# Shaping a nanobody against a family 2 glycosyltransferase

The target is a glycosyltransferase family 2 protein from a Clostridiales bacterium.

Target sequence: MERGRKPFISILTATYNRAEYLKRAYLSILANSKFGEKIEWLIMDDGSTDNTREVVEKMLGNENLSINYYYQKNMGKMAAINHLTRIATGEYMMDLDSDDMLSENSIEVIKSNVFEVPLTYGFVFLKAYPDRKANGRTI

Starting nanobody, numbered sequentially along its chain: QVQLVESGGGLVQSGDSLRLSCTASGRTDSITIMGWYRQAPGKRRELVADILGEDLKFYADSVKGRFTISRDNTKDTVYLQMNSLKPEDTAVYYCNALKVFSREDYWGKGTQVTVSS

Here is the predicted structure of the unmutated complex.
């Protein structure tokens, strides 16, 4: 029925020659996908020359995790994130650096706090609201 | 709180095979990545092969088709089958284990593999 169901969150990752770090990010995102909220992971490969493509192509999603790989010819991190932002479909979105990872309960914490005073989390964008939205975190 | 013990290294001839094993002991229940790195004299340590979770395996290009990594989770043991060994494979081989969420990275003491031409 619900292939059109909106992800709760889009995770945006720009990467360049960070294949080994993406393995850790993947495992952290996969663990968070077991809590029922749909996650969309969008990866922009900014022209890697290591085995980044192979690593990402072997990553498997599940009913609550989609993984999408895109490639661009080394146009810089801001161009990569801007592109991913335009195609993201989640109700919320966040940037996850290619050398970083989620904690075990990151998505649950975000879900529990999205409507309270979440000024302490850094870069979760409220895509469900107009830009410049409450708390000033649209940038 | 995790100890890694490697075994199986040694001196062999070009073309021979070796099997390395690494057994984890201690608090092993949250280890999510295990693998093998190697360091030749004068070179940086490099990844040889690793296993993520139960069955997702990756290999360095220099060993694809010759080396096979496998894992026995009932024994917390990872193996590296090294076939068609070359002098270029000469290095100290280190076992590595990672607990992703606690960001704890564990290393064995290493086992020497020497391949004579």
């Amino acid at each position: 029925m619900e292939r059109g169901r909106k992800p709760f969150i889009s995770i945006l990752t720009a990467t360049y020659n960070r294949a080994e770090y993406l393995k850790r990010a993947y495992l952290s995102i996969l663990a968070n996908s077991k809590f029922g909220e749909k996650i969309e992971w969008l990866i922009m490969d900014d022209g890697s020359t290591d085995n980044t493509r192979e690593v990402v192509e072997k990553m498997l999603g599940n009913e609550n995790l989609s993984i999408n790989y895109y490639y661009q010819k080394n146009m810089g991190k801001m161009a990569a994130i801007n592109h991913l932002t335009r195609i993201a479909t989640g109700e919320y979105m966040m940037d996850l650096d290619s050398d970083d990872m989620l904690s075990e309960n990151s998505i649950e914490v975000i879900k529990s706090n999205v409507f309270e005073v979440p000024l302490t989390y850094g870069f979760v964008f409220l895509k469900a609201y107009p830009d410049r939205k409450a708390n000033g975190r649209t940038i | 709180q995790v100890q890694l013990v490697e075994s199986g290294g040694g001196l062999v001839q070009s073309g021979d095979s070796l099997r390395l094993s690494c057994t984890a002991s201690g608090r092993t229940d949250s280890i999510t990545i295990m693998g093998w790195y190697r360091q030749a004299p004068g070179k940086r340590r490099e990844l040889v092969a690793d296993i993520l979770g139960e069955d997702l395996k990756f290999y360095a290009d220099s060993v694809k088709g010759r080396f096979t990594i496998s894992r026995d989770n009932t024994k917390d043991t990872v193996y590296l089958q090294m076939n068609s060994l070359k002098p270029e494979d000469t290095a100290v081989y280190y076992c590595n284990a990672l607990k992703v969420f606690s960001r704890e990275d564990y290393w064995g003491k290493g086992t020497q593999v020497t391949v004579s031409s």

All structures and binding effects here are computed predictions rather than laboratory measurements.

## CDR2 and CDR3 against the target's helices

What do the binder replacements L56->D and V100->M do to affinity? In the starting design, L56 of CDR2 rests against target K58, while V100 of CDR3 meets target L27 and M101.

Predicted affinity decreases sharply, and the variant has no reliable placement on the target. Aspartate may sacrifice a nonpolar contact, or methionine may fit poorly, but their effects cannot be separated. The starting sequence remains our working design.

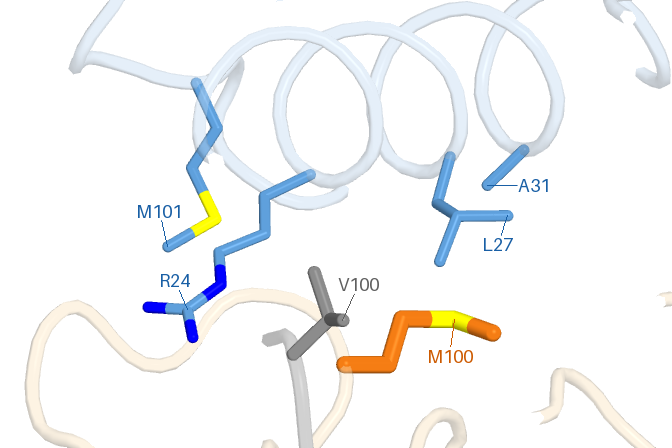
Binder V100->M beside target R24, L27, A31 and M101, with the old side chain gray, the new one orange and target residues blue. Throughout, dashed lines are the polar contacts of just the one model drawn; the text counts only contacts that most of the models share.

Compared with the working design, does F58->D improve binding? The binder's F58, in CDR2, lays its ring against target K23, V55 and K58.

No, predicted binding declines, so we keep F58. The aspartate forms a salt bridge with target K23 and a hydrogen bond to target N51. Elsewhere, binder I33, Y37 and L52 gain contacts with target K23, E20 and Y26, respectively, while binder V100 loses target M101. These gains apparently cannot repay the loss of a ring that covers a valine and the hydrocarbon stems of lysines.

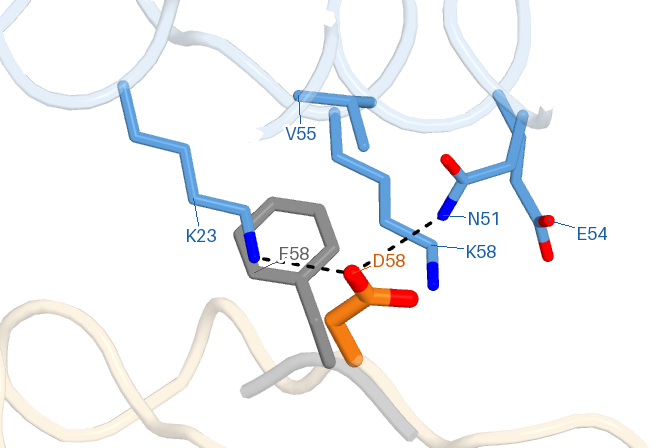
Binder F58->D among target K23, N51, E54, V55 and K58.

Are L52->Y and F58->Q together likely to make the binder stickier? Its L52, also in CDR2, lies against target K23 and L27, sharing that lysine with the F58 ring.

No, it is predicted to be far less sticky, with no dependable bound arrangement, and neither replacement stays. Tyrosine may crowd the space that leucine fills, while glutamine puts a polar amide where a broad nonpolar face was.

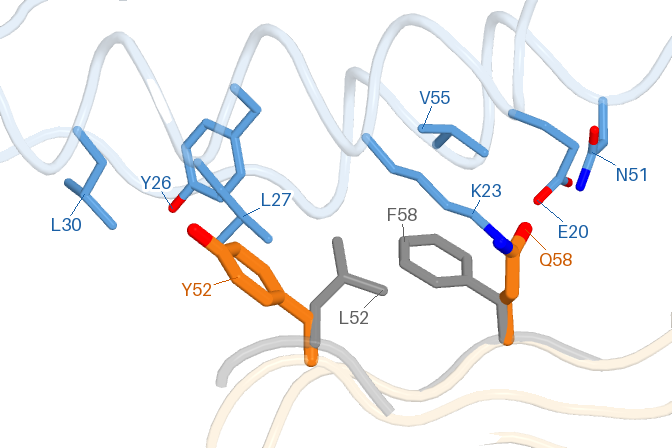
Binder L52->Y and F58->Q, overlaid on the earlier pose, near target K23, Y26, L27 and V55.

How does F58->Q fare alone, changing only the binder side chain that covers target K23, V55 and K58?

It fares far worse in the prediction, again without a clear way to dock, and is dropped. This replacement is therefore enough to do the damage, which leaves the earlier tyrosine unjudged. Glutamine lacks both the ring and the negative charge that may have let aspartate partly compensate.

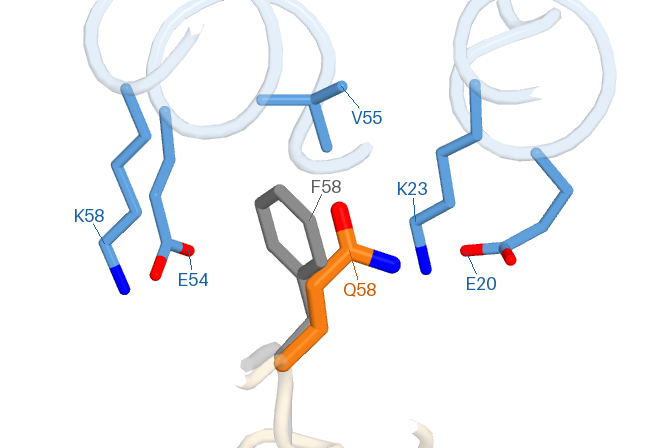
Binder F58->Q, overlaid on the earlier pose, with target E20, K23, E54, V55 and K58.

Should the pairing of T32->N with F58->L be avoided? Binder T32, in CDR1, only grazes target L27, and this time the ring over target K23, V55 and K58 gives way to another hydrophobic side chain.

Yes, predicted binding drops steeply, and no trustworthy complex emerges. We keep both original residues. Leucine may lack the reach and flat face of phenylalanine, although the asparagine could also contribute.

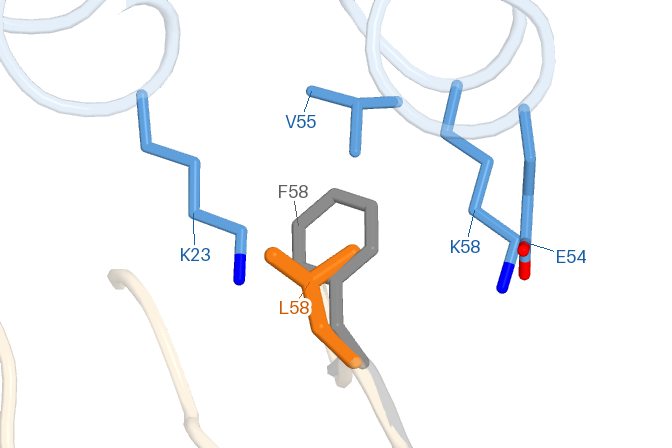
Binder F58->L, overlaid on the earlier pose, beside target K23, E54, V55 and K58.

Does V100->L push affinity up or down? Recall that this binder valine touches target L27 and M101.

Up, by the prediction, and L100 enters the working design. Leucine preserves those contacts and also reaches target R24 and S28. Its extra carbon probably fills space that valine leaves open, while keeping the nonpolar character that suits a neighboring leucine and methionine.

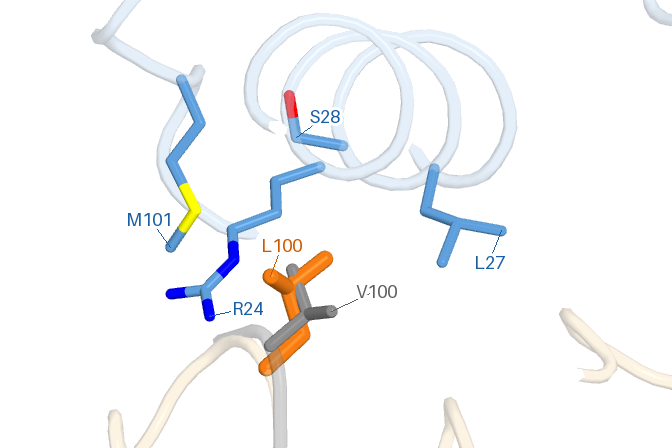
Binder V100->L against target R24, L27, S28 and M101.

## Around target K23, L27 and K58

What is the effect on affinity of D50->L with K57->L, both in CDR2? Binder D50 forms a salt bridge with target K23 but sits near the like charge of target E20. Binder K57 makes a backbone hydrogen bond to target K58.

Computed affinity decreases greatly, and the variant, which finds no convincing position, is set aside. Losing the salt bridge may cost more than relieving the repulsion returns. A backbone bond can in principle survive a side-chain change, though K57->L is not cleared by that argument.

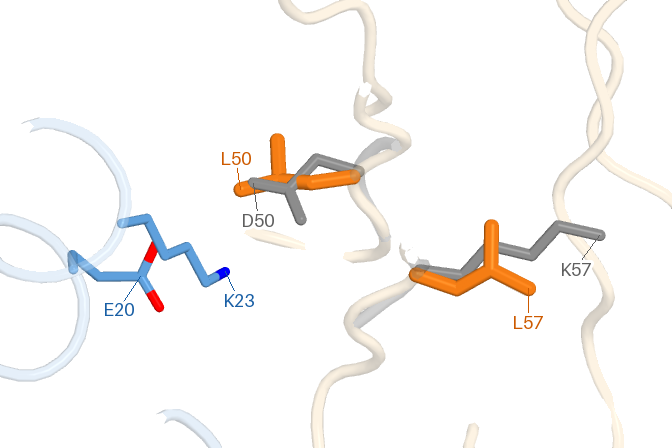
Binder D50->L and K57->L, overlaid on the earlier pose, with target E20 and K23.

Does a variant carrying I33->F and F58->Q bind better than the working design? Binder I33, in CDR1, leans on target L27, and F58 still covers target K23, V55 and K58.

No, modelled binding declines severely and the docking becomes uncertain, so neither is kept. F58->Q was already damaging alone. A new ring at position 33 evidently does not rescue it, but we learn little about that ring by itself.

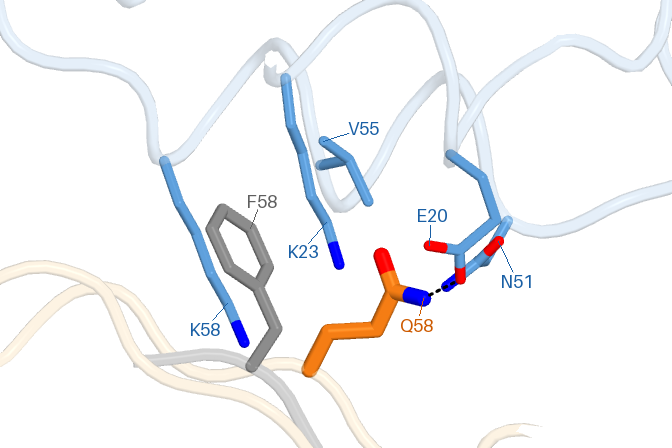
Binder F58->Q near target E20, K23, N51, V55 and K58.

Would L56->T with F101->L make the binder stickier? In the working design, L56 touches target Y26 and K58, while F101 of CDR3 spreads across target S28, A31, S103 and E104.

No, it is expected to be much less sticky, and no binding mode can be assigned with assurance. The working design stands. Both replacements shrink a hydrophobic side chain, and leucine may be unable to span the target's helix and neighboring loop as the ring does.

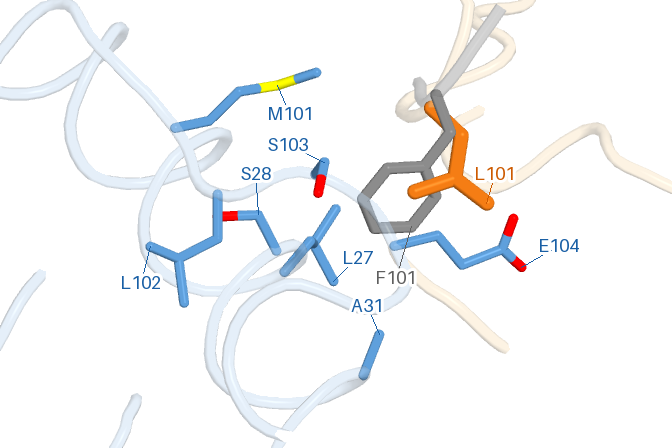
Binder F101->L, overlaid on the earlier pose, among target S28, A31, S103 and E104.

How does a variant with L52->P and F58->G fare against the target? Between them, these binder residues cover target K23, L27, V55 and K58.

It is predicted to fare much worse, lacks a credible docked structure, and is discarded. Glycine removes a side chain altogether and proline restricts the backbone, so CDR2 may lose both its contact surface and its shape.

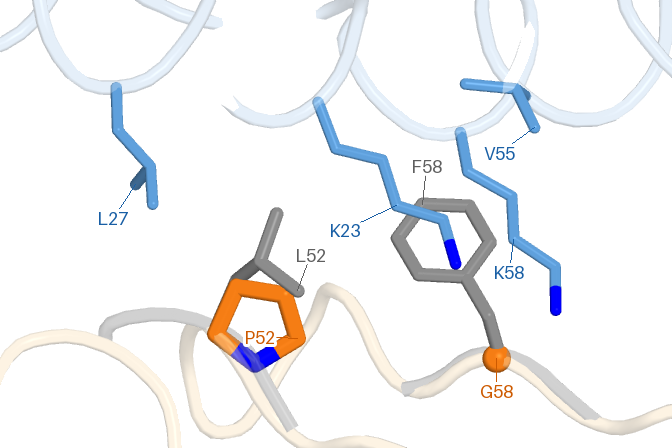
Binder L52->P and F58->G, overlaid on the earlier pose, with target K23, L27, V55 and K58.

Should we avoid combining D50->K with R103->F? Binder D50 pairs with target K23 close to target E20, and binder R103, in CDR3, lies along target M101.

Yes, computed binding falls a long way, with no well-defined complex, and we take neither. Lysine might suit target E20, but it would turn attraction to target K23 into repulsion. That fits the earlier variant lacking D50, though neither changes this position alone.

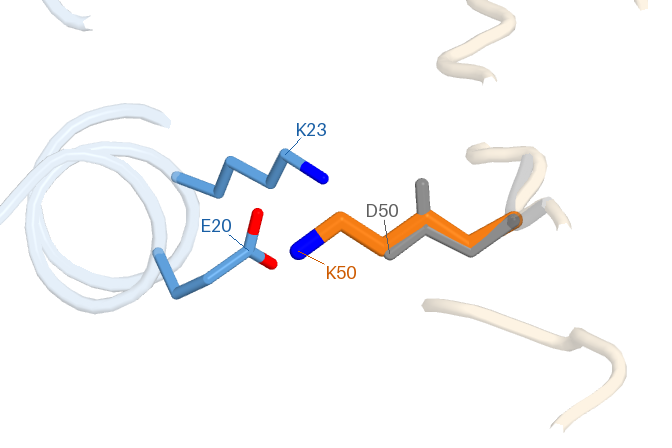
Binder D50->K, overlaid on the earlier pose, beside target E20 and K23.

Which way does L56->Y move affinity? The binder's leucine sits against target Y26 and K58, both plausible partners for an aromatic ring.

Far down, according to the prediction, so L56 stays. The variant cannot be placed reliably, leaving no new contacts to explain the loss. Perhaps the longer, more rigid tyrosine does not fit where leucine does.

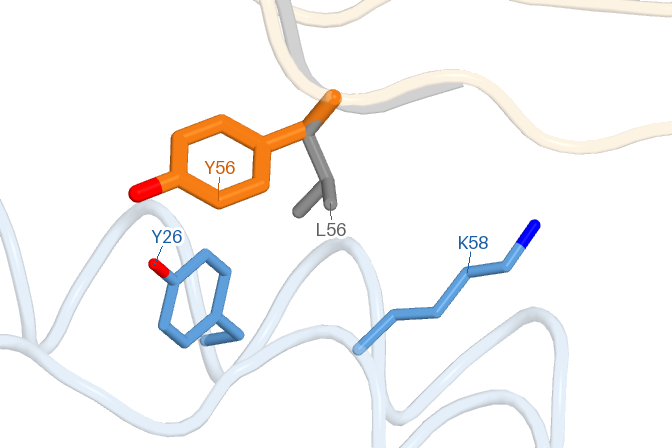
Binder L56->Y, overlaid on the earlier pose, next to target Y26 and K58.

## The CDR3 contacts and the neighboring loops

How do binder E54->G and L98->F affect affinity? The binder's E54, in CDR2, has no lasting contact with the target, and its L98, in CDR3, now only brushes target R24.

Predicted affinity increases, and both join the working design. Binder G54 still has no steady partner, but F98 settles against target R24. Binder D50 also closes in on target K23, and binder R103 gains a hydrogen bond to the backbone of target M101. An aromatic face suits arginine's flat, charged end and long stem, which may explain the gain, although glycine could help by changing the charge or flexibility of CDR2.

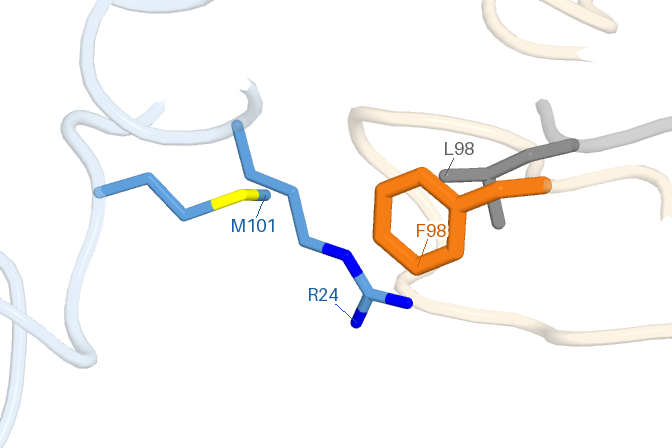
Binder L98->F beside target R24 and M101.

Do K57->A and F58->S improve on this working design? Binder K57 supplies the backbone hydrogen bond to target K58, next to the ring that covers target K23, V55 and K58.

No, predicted binding declines heavily, the bound geometry is unresolved, and both are left behind. Small, polar serine probably cannot stand in for the ring, in keeping with the other replacements at this position. The alanine's share is unknown.

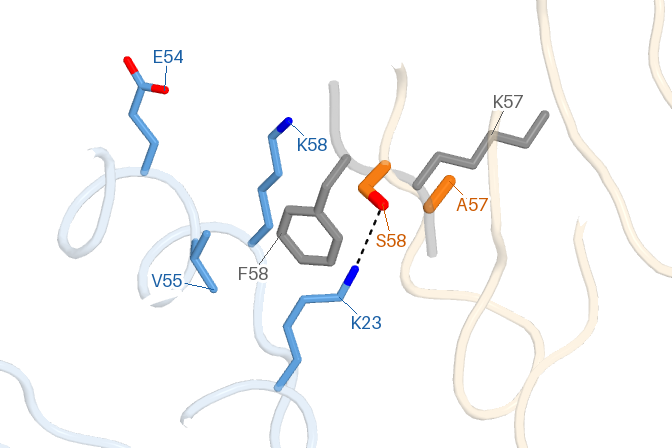
Binder K57->A and F58->S with target K23, E54, V55 and K58.

Is the binder likely to be stickier with D50->L and F101->V? Its D50 now both presses against target K23 and pairs with its charge, while F101 spans target S28, A31, S103 and E104.

No, the prediction makes it far less sticky, without a secure placement, and we retain neither. One replacement removes a salt bridge and the other a broad ring, so either could account for the loss.

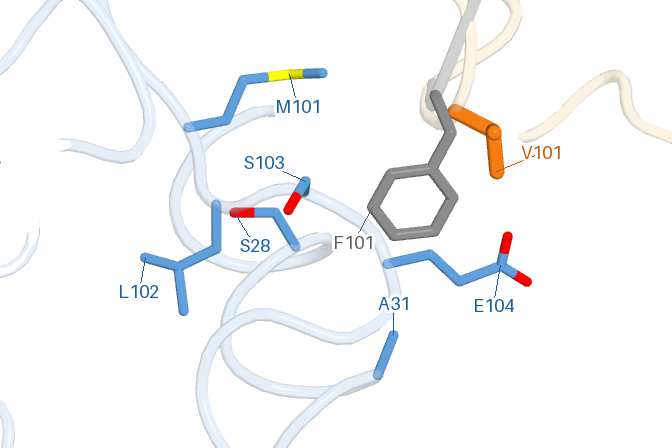
Binder F101->V, overlaid on the earlier pose, near target S28, A31, S103 and E104.

How does the binder fare with T32->A and G53->S? Its T32 lightly touches target L27, and its G53, in CDR2, has no consistent partner on the target.

It fares better in the prediction, and both are carried forward. A32 and S53 each just skim target L27. Binder L52 gains contact with target Y26, while binder L56 loses target K58 and binder L100 loses target R24. These contacts do not clearly explain the improvement, which may reflect a small shift in how the loops sit.

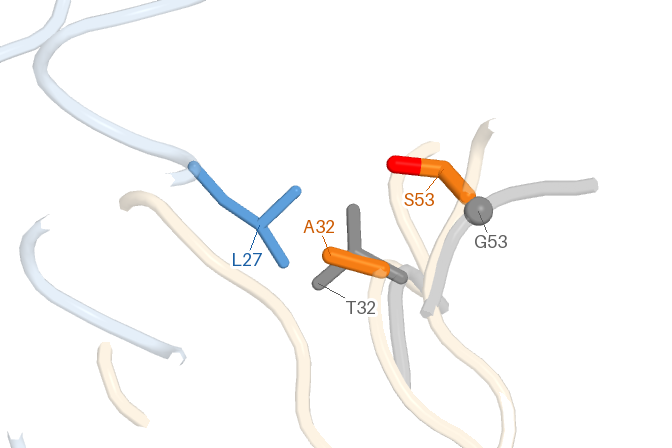
Binder T32->A and G53->S beside target L27.

Should I33->T together with F101->P be avoided? Binder I33 rests on target L27, and F101 covers target S28, A31, S103 and E104.

Yes, expected binding drops sharply, and the working design is unchanged. T33 makes only glancing contact with target L27, and P101 retains only target E104. The neighboring binder L100 also loses target S28 and M101. Both sites give up nonpolar contact, and proline may additionally bend CDR3 away from the surface.

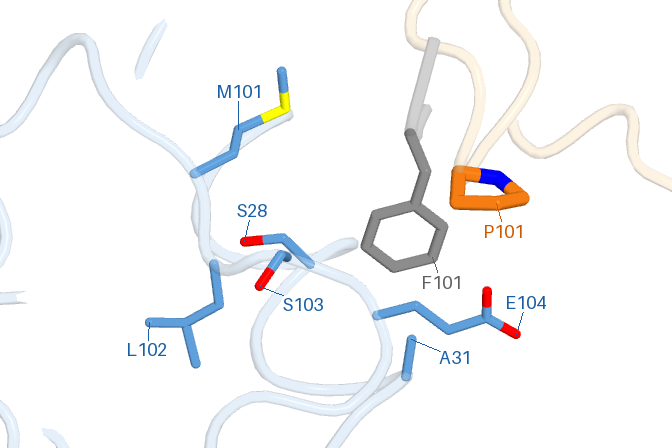
Binder F101->P among target S28, A31, M101, S103 and E104.

Do D55->G in CDR2 and S102->A in CDR3 push affinity up or down? Neither binder residue touches the target consistently.

In neither direction, it seems: predicted binding is about the same, and we do not adopt them. The new residues also lack steady contacts, which probably explains why the pair is tolerated.

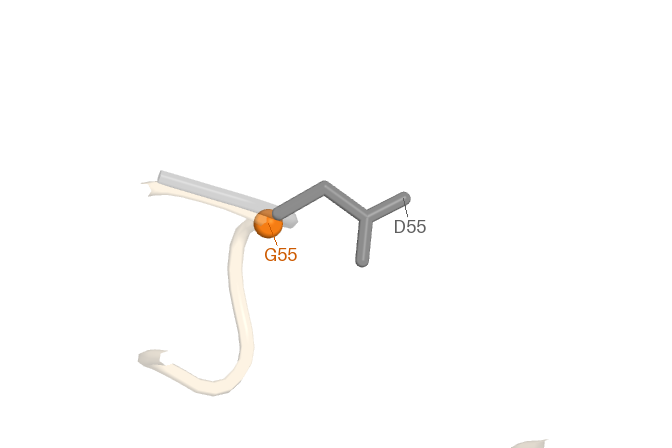
Binder D55->G, with no target residue close enough to be drawn.

## The whole interface

The best design carries T32->A, G53->S, E54->G, L98->F and V100->L. It is predicted to bind far better than the starting nanobody, and its modelled interface is well defined.

Final sequence: QVQLVESGGGLVQSGDSLRLSCTASGRTDSIAIMGWYRQAPGKRRELVADILSGDLKFYADSVKGRFTISRDNTKDTVYLQMNSLKPEDTAVYYCNAFKLFSREDYWGKGTQVTVSS

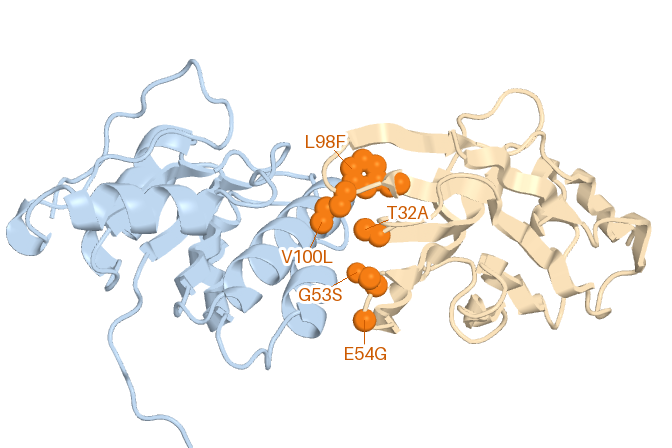
The final complex, with the target pale blue, the binder pale orange and side chains that differ from the start shown as orange spheres.

What, then, does this target want from a binder? In CDR2, the predictions favor phenylalanine at 58 over target K23, V55 and K58, and leucine at 56 beside target Y26. They also support keeping an acidic residue at 50 for target K23, and the branched hydrophobic I33 and L52 around target L27, although these positions were changed only in pairs. Small side chains, alanine at 32 and serine at 53, are favored together at the edge of that patch.

In CDR3, the predictions favor leucine at 100 against target L27, S28 and M101. Paired replacements also point to a ring at 98 against target R24 and M101, and another at 101 spanning target S28, A31, S103 and E104. Polar contacts complete the modelled interface, though none was tested alone: binder K64, R103 and D105 form salt bridges with target E54, D100 and R24, respectively, and binder K57 keeps its backbone bond to target K58.

The predictions argue against giving up the binder's ring at 58 or placing tyrosine at 56 and, less directly, against shrinking F101 or removing the charge of D50. They favor preserving those contacts while modestly enlarging the nonpolar side chains at 98 and 100.